The target is glutaredoxin 1 from Pseudomonadota.

Target sequence: MKVIRWILGRLIILLDFMFSPKPILRDKTSQDLVNTITNRYKLYQYYACPFCVKVRRFLRKESINIEFIDAKDEFHKKDLTQNGGMLKVPCLRVGSKKNQVKWIYESNEIINFISKEIKSI

Starting nanobody, numbered sequentially rather than by an antibody scheme: QVQLQESGGGLVQAGGSLRLSCTTSGFTDGLLLLSWFRQAPGEEREFVGRIFIDDGDTRYADSVKGRFTISRDNAKNTFYLQMNSLKTEDTAVYYCAAYDSDEGRFYWGQGTQVTVSS

Folding the sequences together gives this model.
């Protein structure tokens, strides 16, 4: 199954590259407002994970620029497991310092959360 | 009713300091962040900095890093922009903008003029 999974992962990446969604264009002020809201977001992800690709395509379409965290890296894997509660991707970290960090799992929940945050912009 | 009012603008010499205030009222528990923007004549409004309400985290535009500081009065609905080492390029109308996450929208103040003379 490793070979089949590897082939499917490469195909997903190829199709995503070939059919990349076109980002929407906002005026400078509106884009700055989106960036102001979203600059505390980090997406824990695997590059070839289909659900992670789904979230990254949404972010690209909406012109949202956030940090992507490779959850295969041992430090980030430990951070996600210990602080997020489970080793599962995609996961959106809605950051601030202590006690107010949100960890949102599931691609549809992530997309819904971000959509609500920026809905009037 | 949601209201924002800036104050503290004026004329100042280059190298000087000025502190702007933004008083907020009528917000529910949904107030997520306050941001400062500025607009010079003939230009678009540009981001200056923002503060998140929940943890006080701040971020600034590169053009003002190290010179401007956003703060909040712990006991009041007042936010400040401390502007130090002012340059003539900082001349603009300064606006505060507050984001209400329950409504999903920004609210804007009327602006206060800052003029930096050489």
């Amino acid at each position: 199954m490793k070979v089949i999974r590897w082939i499917l992962g490469r195909l997903i990446i190829l199709l995503d590259f070939m059919f990349s969604p076109k980002p929407i264009l906002r005026d400078k002020t509106s884009q700055d407002l989106v960036n102001t809201i979203t600059n505390r977001y980090k997406l824990y992800q695997y590059y070839a994970c289909p659900f992670c690709v789904k979230v990254r395509r949404f972010l690209r379409k909406e012109s949202i620029n956030i940090e992507f965290i490779d959850a295969k890296d041992e430090f980030h894997k430990k951070d996600l497991t210990q602080n997020g509660g489970m080793l599962k991707v995609p996961c959106l970290r809605v950051g601030s310092k202590k006690n107010q960090v949100k960890w949102i799992y599931e691609s549809n929940e992530i997309i819904n959360f971000i959509s609500k945050e920026i809905k009037s912009i | 009713q949601v209201q924002l009012q800036e104050s503290g603008g004026g004329l100042v010499q280059a190298g000087g300091s000025l502190r702007l205030s933004c008083t907020t009222s009528g917000f529910t528990d949904g107030l997520l962040l306050l941001s400062w923007f500025r607009q010079a004549p003939g230009e678009e409004r540009e981001f200056v900095g923002r503060i998140f309400i929940d943890d006080g985290d701040t971020r600034y535009a590169d053009s003002v890093k190290g010179r401007f500081t956003i703060s909040r009065d712990n006991a009041k609905n007042t936010f400040y922009l401390q502007m130090n080492s002012l340059k003539t390029e900082d001349t603009a109308v300064y606006y505060c903008a507050a984001y209400d996450s329950d409504e999903g929208r920004f609210y804007w103040g009327q602006g206060t003029q800052v003029t930096v003379s050489s």

All structures here are predicted, and every change in binding is a computational model's assessment of them, not a measurement.

## Step 1: Asp54His and Tyr99Asp

With Asp54His in CDR2 and Tyr99Asp in CDR3, the nanobody is predicted to bind worse than the starting design, which serves as the template. Asp54 originally forms a salt bridge with target Arg40, while Tyr99 rests on target Ile37 and hydrogen-bonds to the backbone of target Glu117. The variant cannot be placed reliably, and either mutation could be responsible.

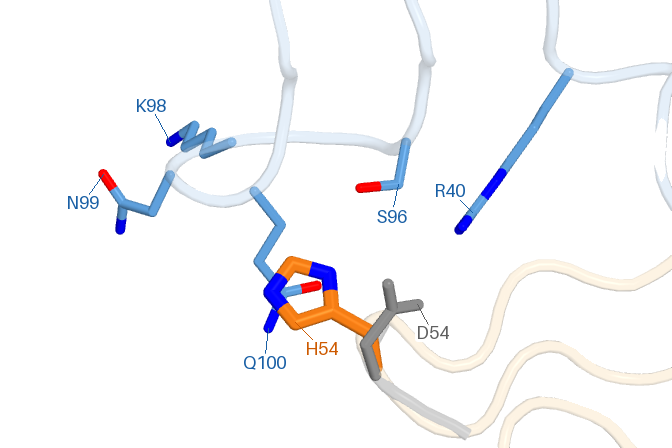
Asp54His overlaid on the template's pose, with the old side chain gray, the new one orange and target residues, including Arg40 and Gln100, blue. In every panel, a dashed line is a polar contact in that particular model; the discussion ignores those that don't recur across predictions.

## Step 2: Leu33Ile and Phe106Arg

Combining Leu33Ile in CDR1 with Phe106Arg in CDR3 weakens the modelled interaction. The binder's Leu33 lies against Thr36 and Ile37 on a target helix, and Phe106 covers the target's Leu33, Ile37 and Ile121. Arginine would bring charge into that nonpolar patch, but no dependable pose emerges and the two effects cannot be separated.

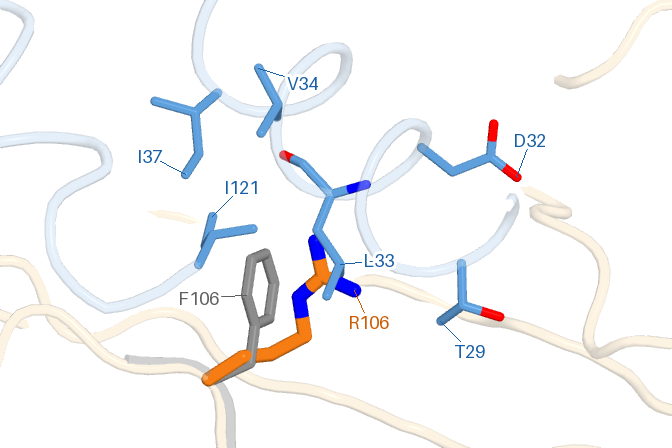
Phe106Arg overlaid on the template's pose, near target Leu33, Ile37 and Ile121.

## Step 3: Asp54Ser

The Asp54Ser variant is predicted to bind more weakly. Aspartate pairs with target Arg40 and touches target Gln100. The new arrangement is uncertain, but a short, neutral serine probably offers this basic loop region less than a carboxylate does.

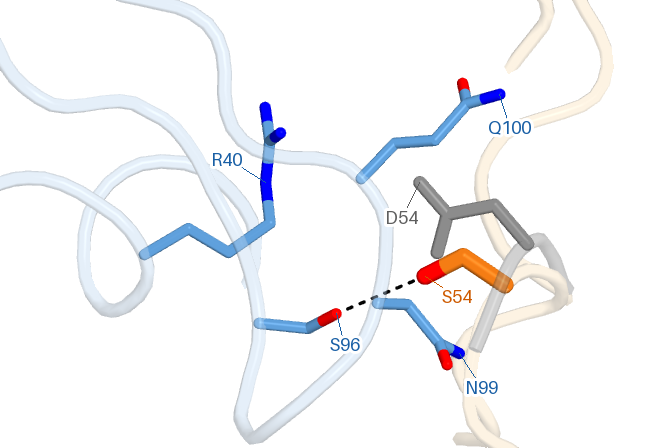
Asp54Ser beside target Arg40, Ser96 and Gln100.

## Step 4: Asp57Trp

Asp57Trp, in CDR2, makes predicted binding worse. Asp57 has no consistent partner on the target and the variant has no reliable pose, so the contacts do not explain the loss.

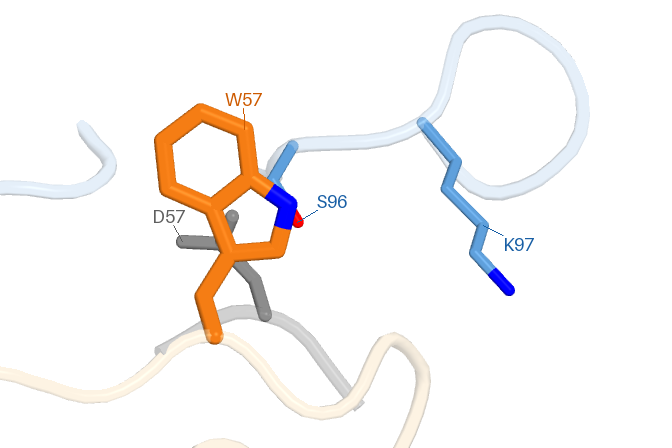
Asp57Trp with target Ser96 and Lys97.

## Step 5: Asp55Leu

With Asp55Leu in CDR2, the modelled interaction gets weaker. Asp55 hydrogen-bonds to a target loop at Ser96 and the backbone of Lys97. A leucine side chain can make neither bond, a plausible cause, although its placement is unresolved.

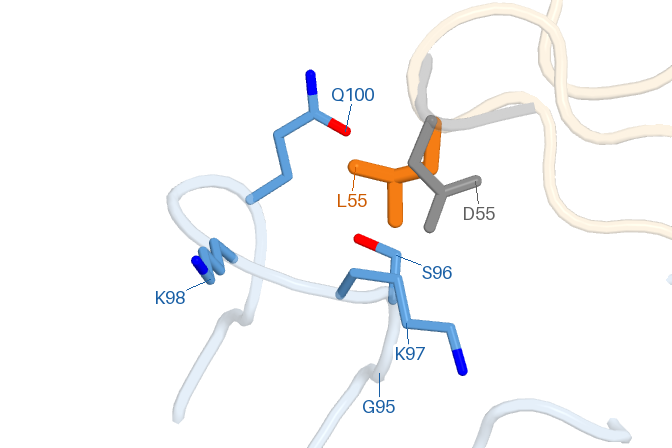
Asp55Leu overlaid on the template's pose, near target Ser96, Lys97 and Lys98.

## Step 6: Phe106Lys

Phe106Lys lowers the predicted affinity. The model cannot settle on a pose, but the likely cost is exchanging a ring suited to target Leu33, Ile37 and Ile121 for a charged group that prefers water.

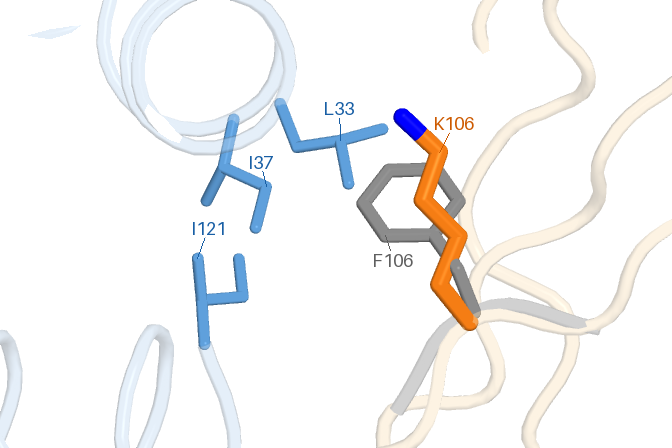
Phe106Lys overlaid on the template's pose, among target Leu33, Ile37 and Ile121.

## Step 7: Phe52Lys

A nanobody carrying Phe52Lys in CDR2 is predicted to bind worse. Phe52 lies against target Arg40, and aromatic rings are good partners for arginine. Lysine would put like charges together instead, an inference made without a trustworthy structure of the variant.

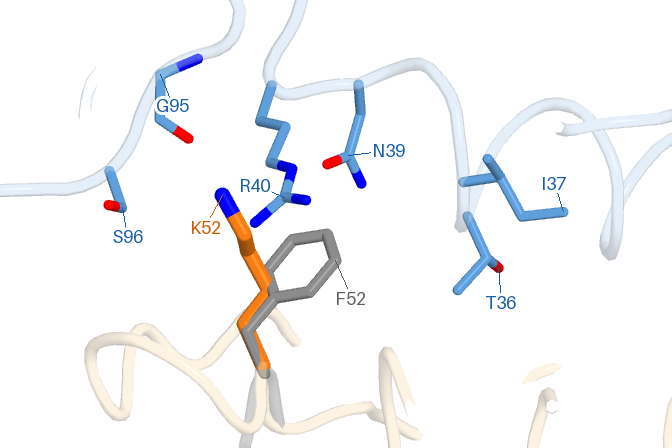
Phe52Lys overlaid on the template's pose, near target Asn39 and Arg40.

## Step 8: Leu33His

Leu33His weakens the binder's computed interaction. The leucine contacts target Thr36 and Ile37, whose methyl groups probably suit an aliphatic neighbor better than a polar imidazole. Where the histidine would sit is unclear.

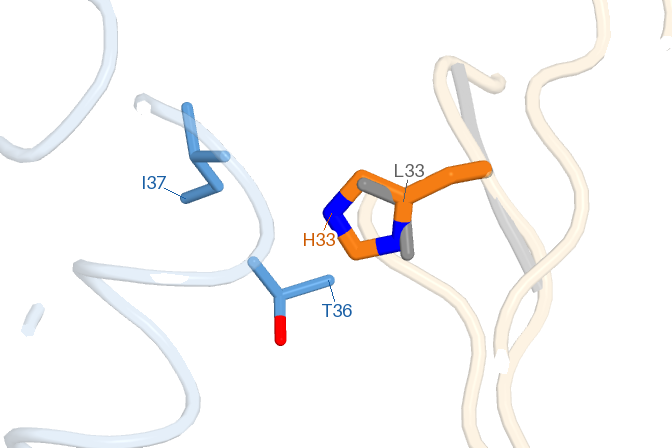
Leu33His overlaid on the template's pose, beside target Thr36 and Ile37.

## Step 9: Arg105His

After Arg105His in CDR3, the design is predicted to bind more weakly. Arg105 only grazes target Ser120, and the variant's pose is uncertain, leaving no evident explanation. The starting design remains the template.

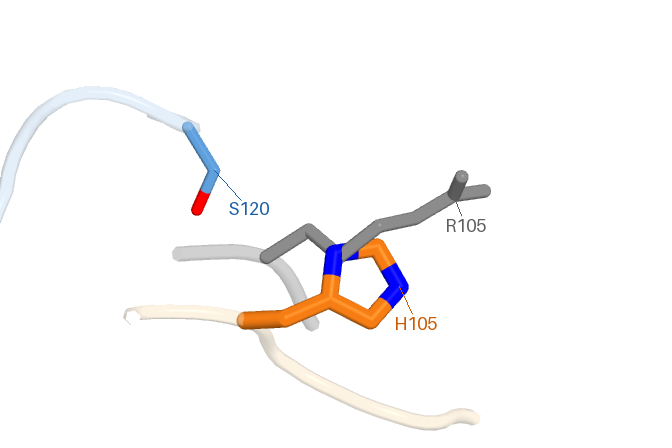
Arg105His with target Ser120.

## Step 10: Leu32Asp

With Leu32Asp in CDR1, the modelled interaction gets stronger. Leucine makes only glancing contact with target Arg40 and Glu117, whereas aspartate forms a salt bridge with Arg40. A position near these charged residues seems better served by a charge than by a hydrocarbon. This variant becomes the template.

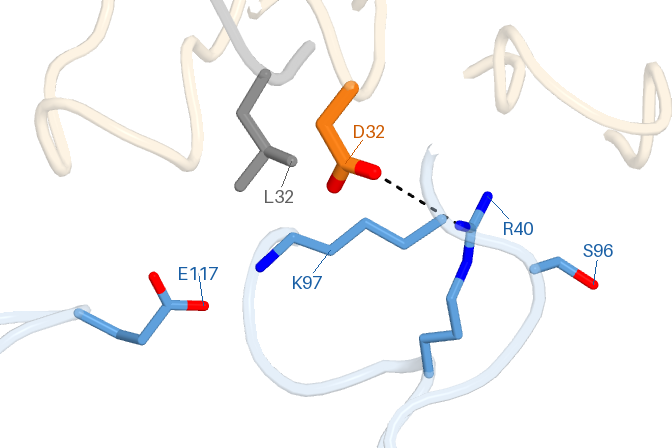
Leu32Asp with target Arg40, Lys97 and Glu117.

## Step 11: Gly30Asp and Arg105Thr

Adding Gly30Asp in CDR1 and Arg105Thr gives a design predicted to bind worse than the new template. Asp30 brushes target Lys97 where glycine had no steady contact, and Thr105, like the arginine, scarcely reaches target Ser120.

Elsewhere, target Arg40 switches its salt bridge from binder Asp32 to Asp55, which loses its hydrogen bond to target Ser96. Binder Arg59 leaves target Asn39, though Phe106 gains target Thr36. These shifts may account for the loss, but neither mutation can be singled out.

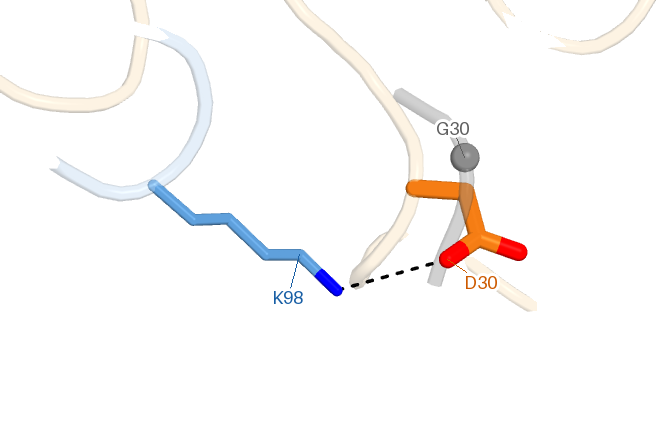
Gly30Asp with target Lys98.

## Step 12: Asp54Ser and Phe106Leu

Together, Asp54Ser and Phe106Leu make the modelled interaction far weaker. In the template, Asp54 pairs with target Arg40 and Phe106 sits on target Leu33 and Ile37. No reliable pose results, perhaps because a polar and a hydrophobic anchor are disturbed at once.

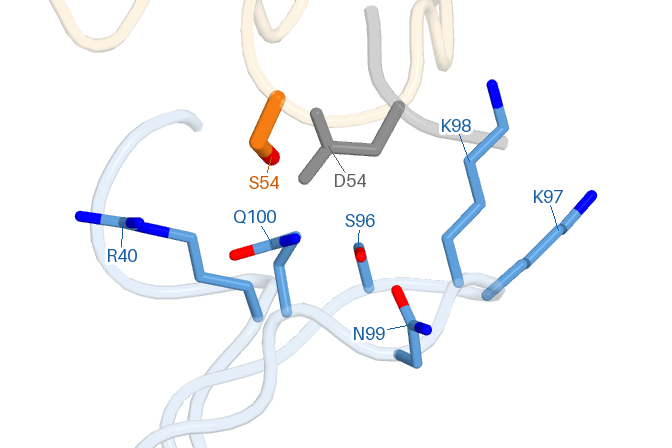
Asp54Ser with target Arg40 and Ser96 through Gln100.

## Step 13: Leu33Ile

Given Leu33Ile alone, the nanobody is predicted to bind more tightly. Isoleucine touches target Thr36 just as leucine does, and the contacts change elsewhere. Binder Phe106 gains target Thr36, while Asp54 gives up its salt bridge to target Arg40 and replaces binder Asp55 as the hydrogen-bond partner of target Ser96.

Isoleucine's branching near the backbone may subtly reseat the binding loops. The result also points to Phe106Arg as the liability in step 2, although the background differs. Leu33Ile joins Leu32Asp in the template.

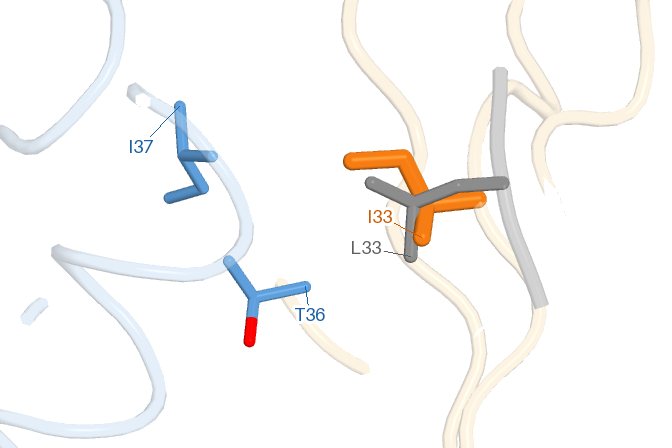
Leu33Ile beside target Thr36 and Ile37.

## Step 14: Tyr99Leu

Tyr99Leu causes a large drop in predicted affinity. Tyrosine contacts target Ile37 and hydrogen-bonds to the backbone of target Glu117. Leucine lacks both ring and hydroxyl, and the variant cannot be positioned with confidence. Hydrophobicity alone appears insufficient here.

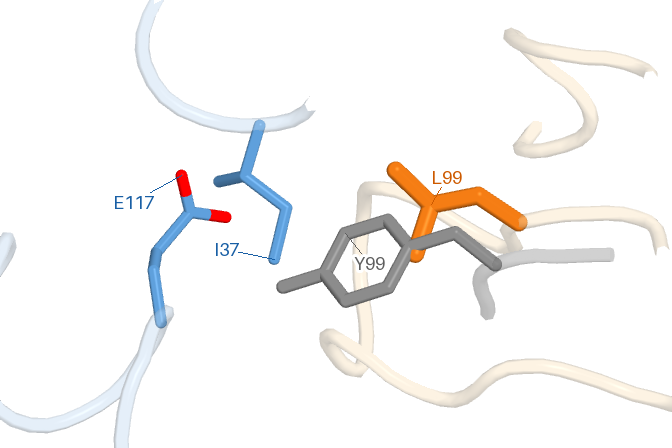
Tyr99Leu with target Ile37 and Glu117.

## Step 15: Asp54Ser and Phe106Leu with Ile33

Applied to the Ile33 template, Asp54Ser and Phe106Leu again yield a design predicted to bind far worse. Asp54 now nestles against target Ser96, Lys97 and Lys98, hydrogen-bonding to Ser96 and the backbone of Lys98 and Asn99. Phe106 spans target Leu33, Thr36, Ile37 and Ile121. The smaller replacements probably cannot maintain all this, though the pose is undetermined and their shares of the loss are unknown.

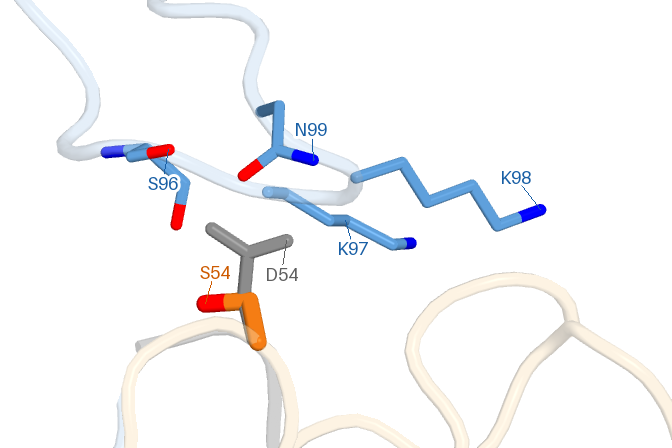
Asp54Ser overlaid on the template's pose, near target Ser96 through Asn99.

## Step 16: Arg50Phe

Arg50Phe, in CDR2, leaves predicted binding about the same. Both side chains lean on target Thr36, and ring packing replaces the hydrogen bond to target Asn39. Binder Phe52 also gains Asn39, while Asp54 bonds to the backbone of target Lys97 and takes over target Arg40 from binder Asp32. Framework Glu44 and Glu46 lose target Lys28. The changes apparently cancel, and the template keeps Arg50.

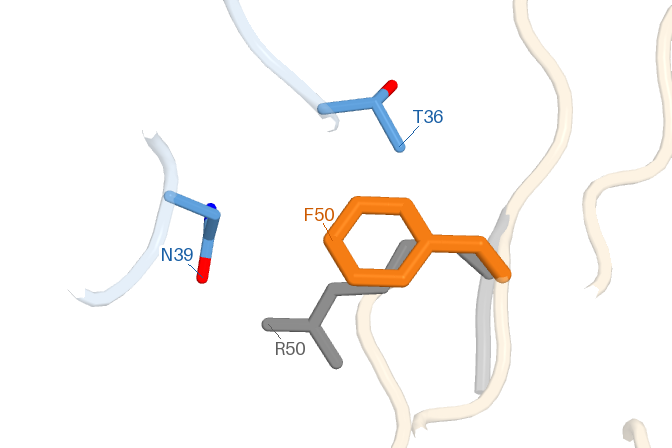
Arg50Phe beside target Thr36 and Asn39.

## Step 17: Phe52Tyr

With Phe52Tyr, the modelled interaction is essentially unchanged. The ring stays on target Arg40, and the added hydroxyl hydrogen-bonds to target Asn39, perhaps only repaying the cost of shedding water. The mutation is not carried forward.

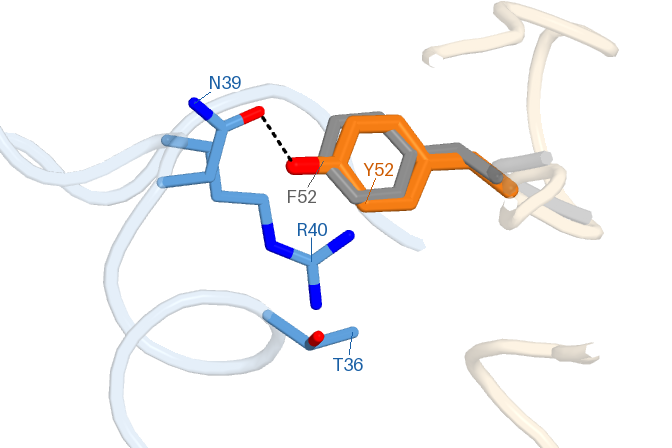
Phe52Tyr with target Thr36, Asn39 and Arg40.

## Step 18: Asp32Arg

The binder's charge reversal Asp32Arg makes little difference to predicted affinity. Aspartate pairs with target Arg40 and touches target Lys97; arginine pairs with target Glu117 instead. Binder Asp54 and Asp55 take up Arg40, and Gly104 adds a backbone bond to target Ser120, while Asp54 loses contacts with target Lys97 and Lys98. Either charge seems able to find a partner here. The template retains Asp32.

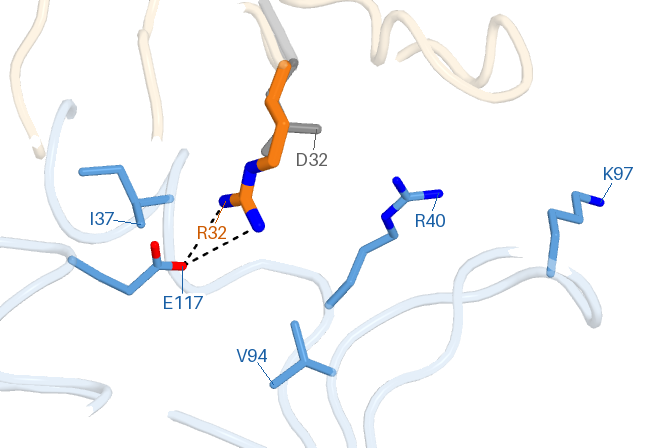
Asp32Arg with target Arg40, Lys97 and Glu117.

## Step 19: Tyr99Phe and Gly104Tyr

With Tyr99Phe and Gly104Tyr in CDR3, the design is predicted to bind better. Phe99 stays on target Ile37 but forfeits the hydrogen bond to target Glu117. Tyr104 preserves glycine's backbone bond to target Ser120 and lays its side chain against target Lys116, Glu117 and Lys119. Nearby, binder Ser101 meets target Lys97 and binder Asp102 forms a salt bridge with target Lys98.

The added packing plausibly outweighs the lost bond, but neither mutation is tested alone. Both enter the template.

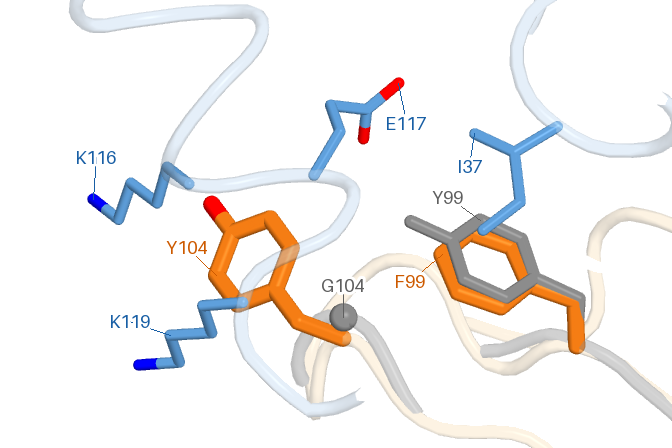
Tyr99Phe and Gly104Tyr with target Ile37, Lys116, Glu117 and Lys119.

## What the predictions favor

The best design carries Leu32Asp, Leu33Ile, Tyr99Phe and Gly104Tyr, and is predicted to bind far more tightly than the start.

Its sequence: QVQLQESGGGLVQAGGSLRLSCTTSGFTDGLDILSWFRQAPGEEREFVGRIFIDDGDTRYADSVKGRFTISRDNAKNTFYLQMNSLKTEDTAVYYCAAFDSDEYRFYWGQGTQVTVSS

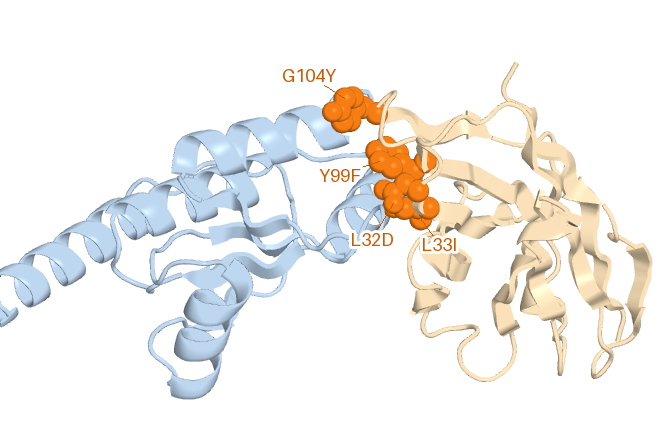
The whole final complex, with the target pale blue, the binder pale orange and side chains that differ from the start as orange spheres.

The predictions favor a hydrophobic center over the target helix bearing Leu33, Thr36 and Ile37. The binder supplies phenylalanine at 106, an aromatic ring at 99 and isoleucine at 33, alongside the untested framework residues Phe37, Phe47 and Trp108.

Around this center, they favor aspartate at binder position 54 for the target loop from Ser96 to Asn99, and an aromatic ring at 52 against target Arg40. Binder position 32 suits a charged residue, either aspartate for target Arg40 and Lys97 or arginine for target Glu117. Tyrosine at 104, at least alongside Phe99, extends the interface near the target's C-terminus, while position 50 accepts arginine or phenylalanine.

In the binder, the predictions disfavor positive charge at 52 or 106, histidine at 33, serine at 54 and leucine at 55 or 99. They also argue against tryptophan at 57 and histidine at 105, even though the original residues there hardly meet the target.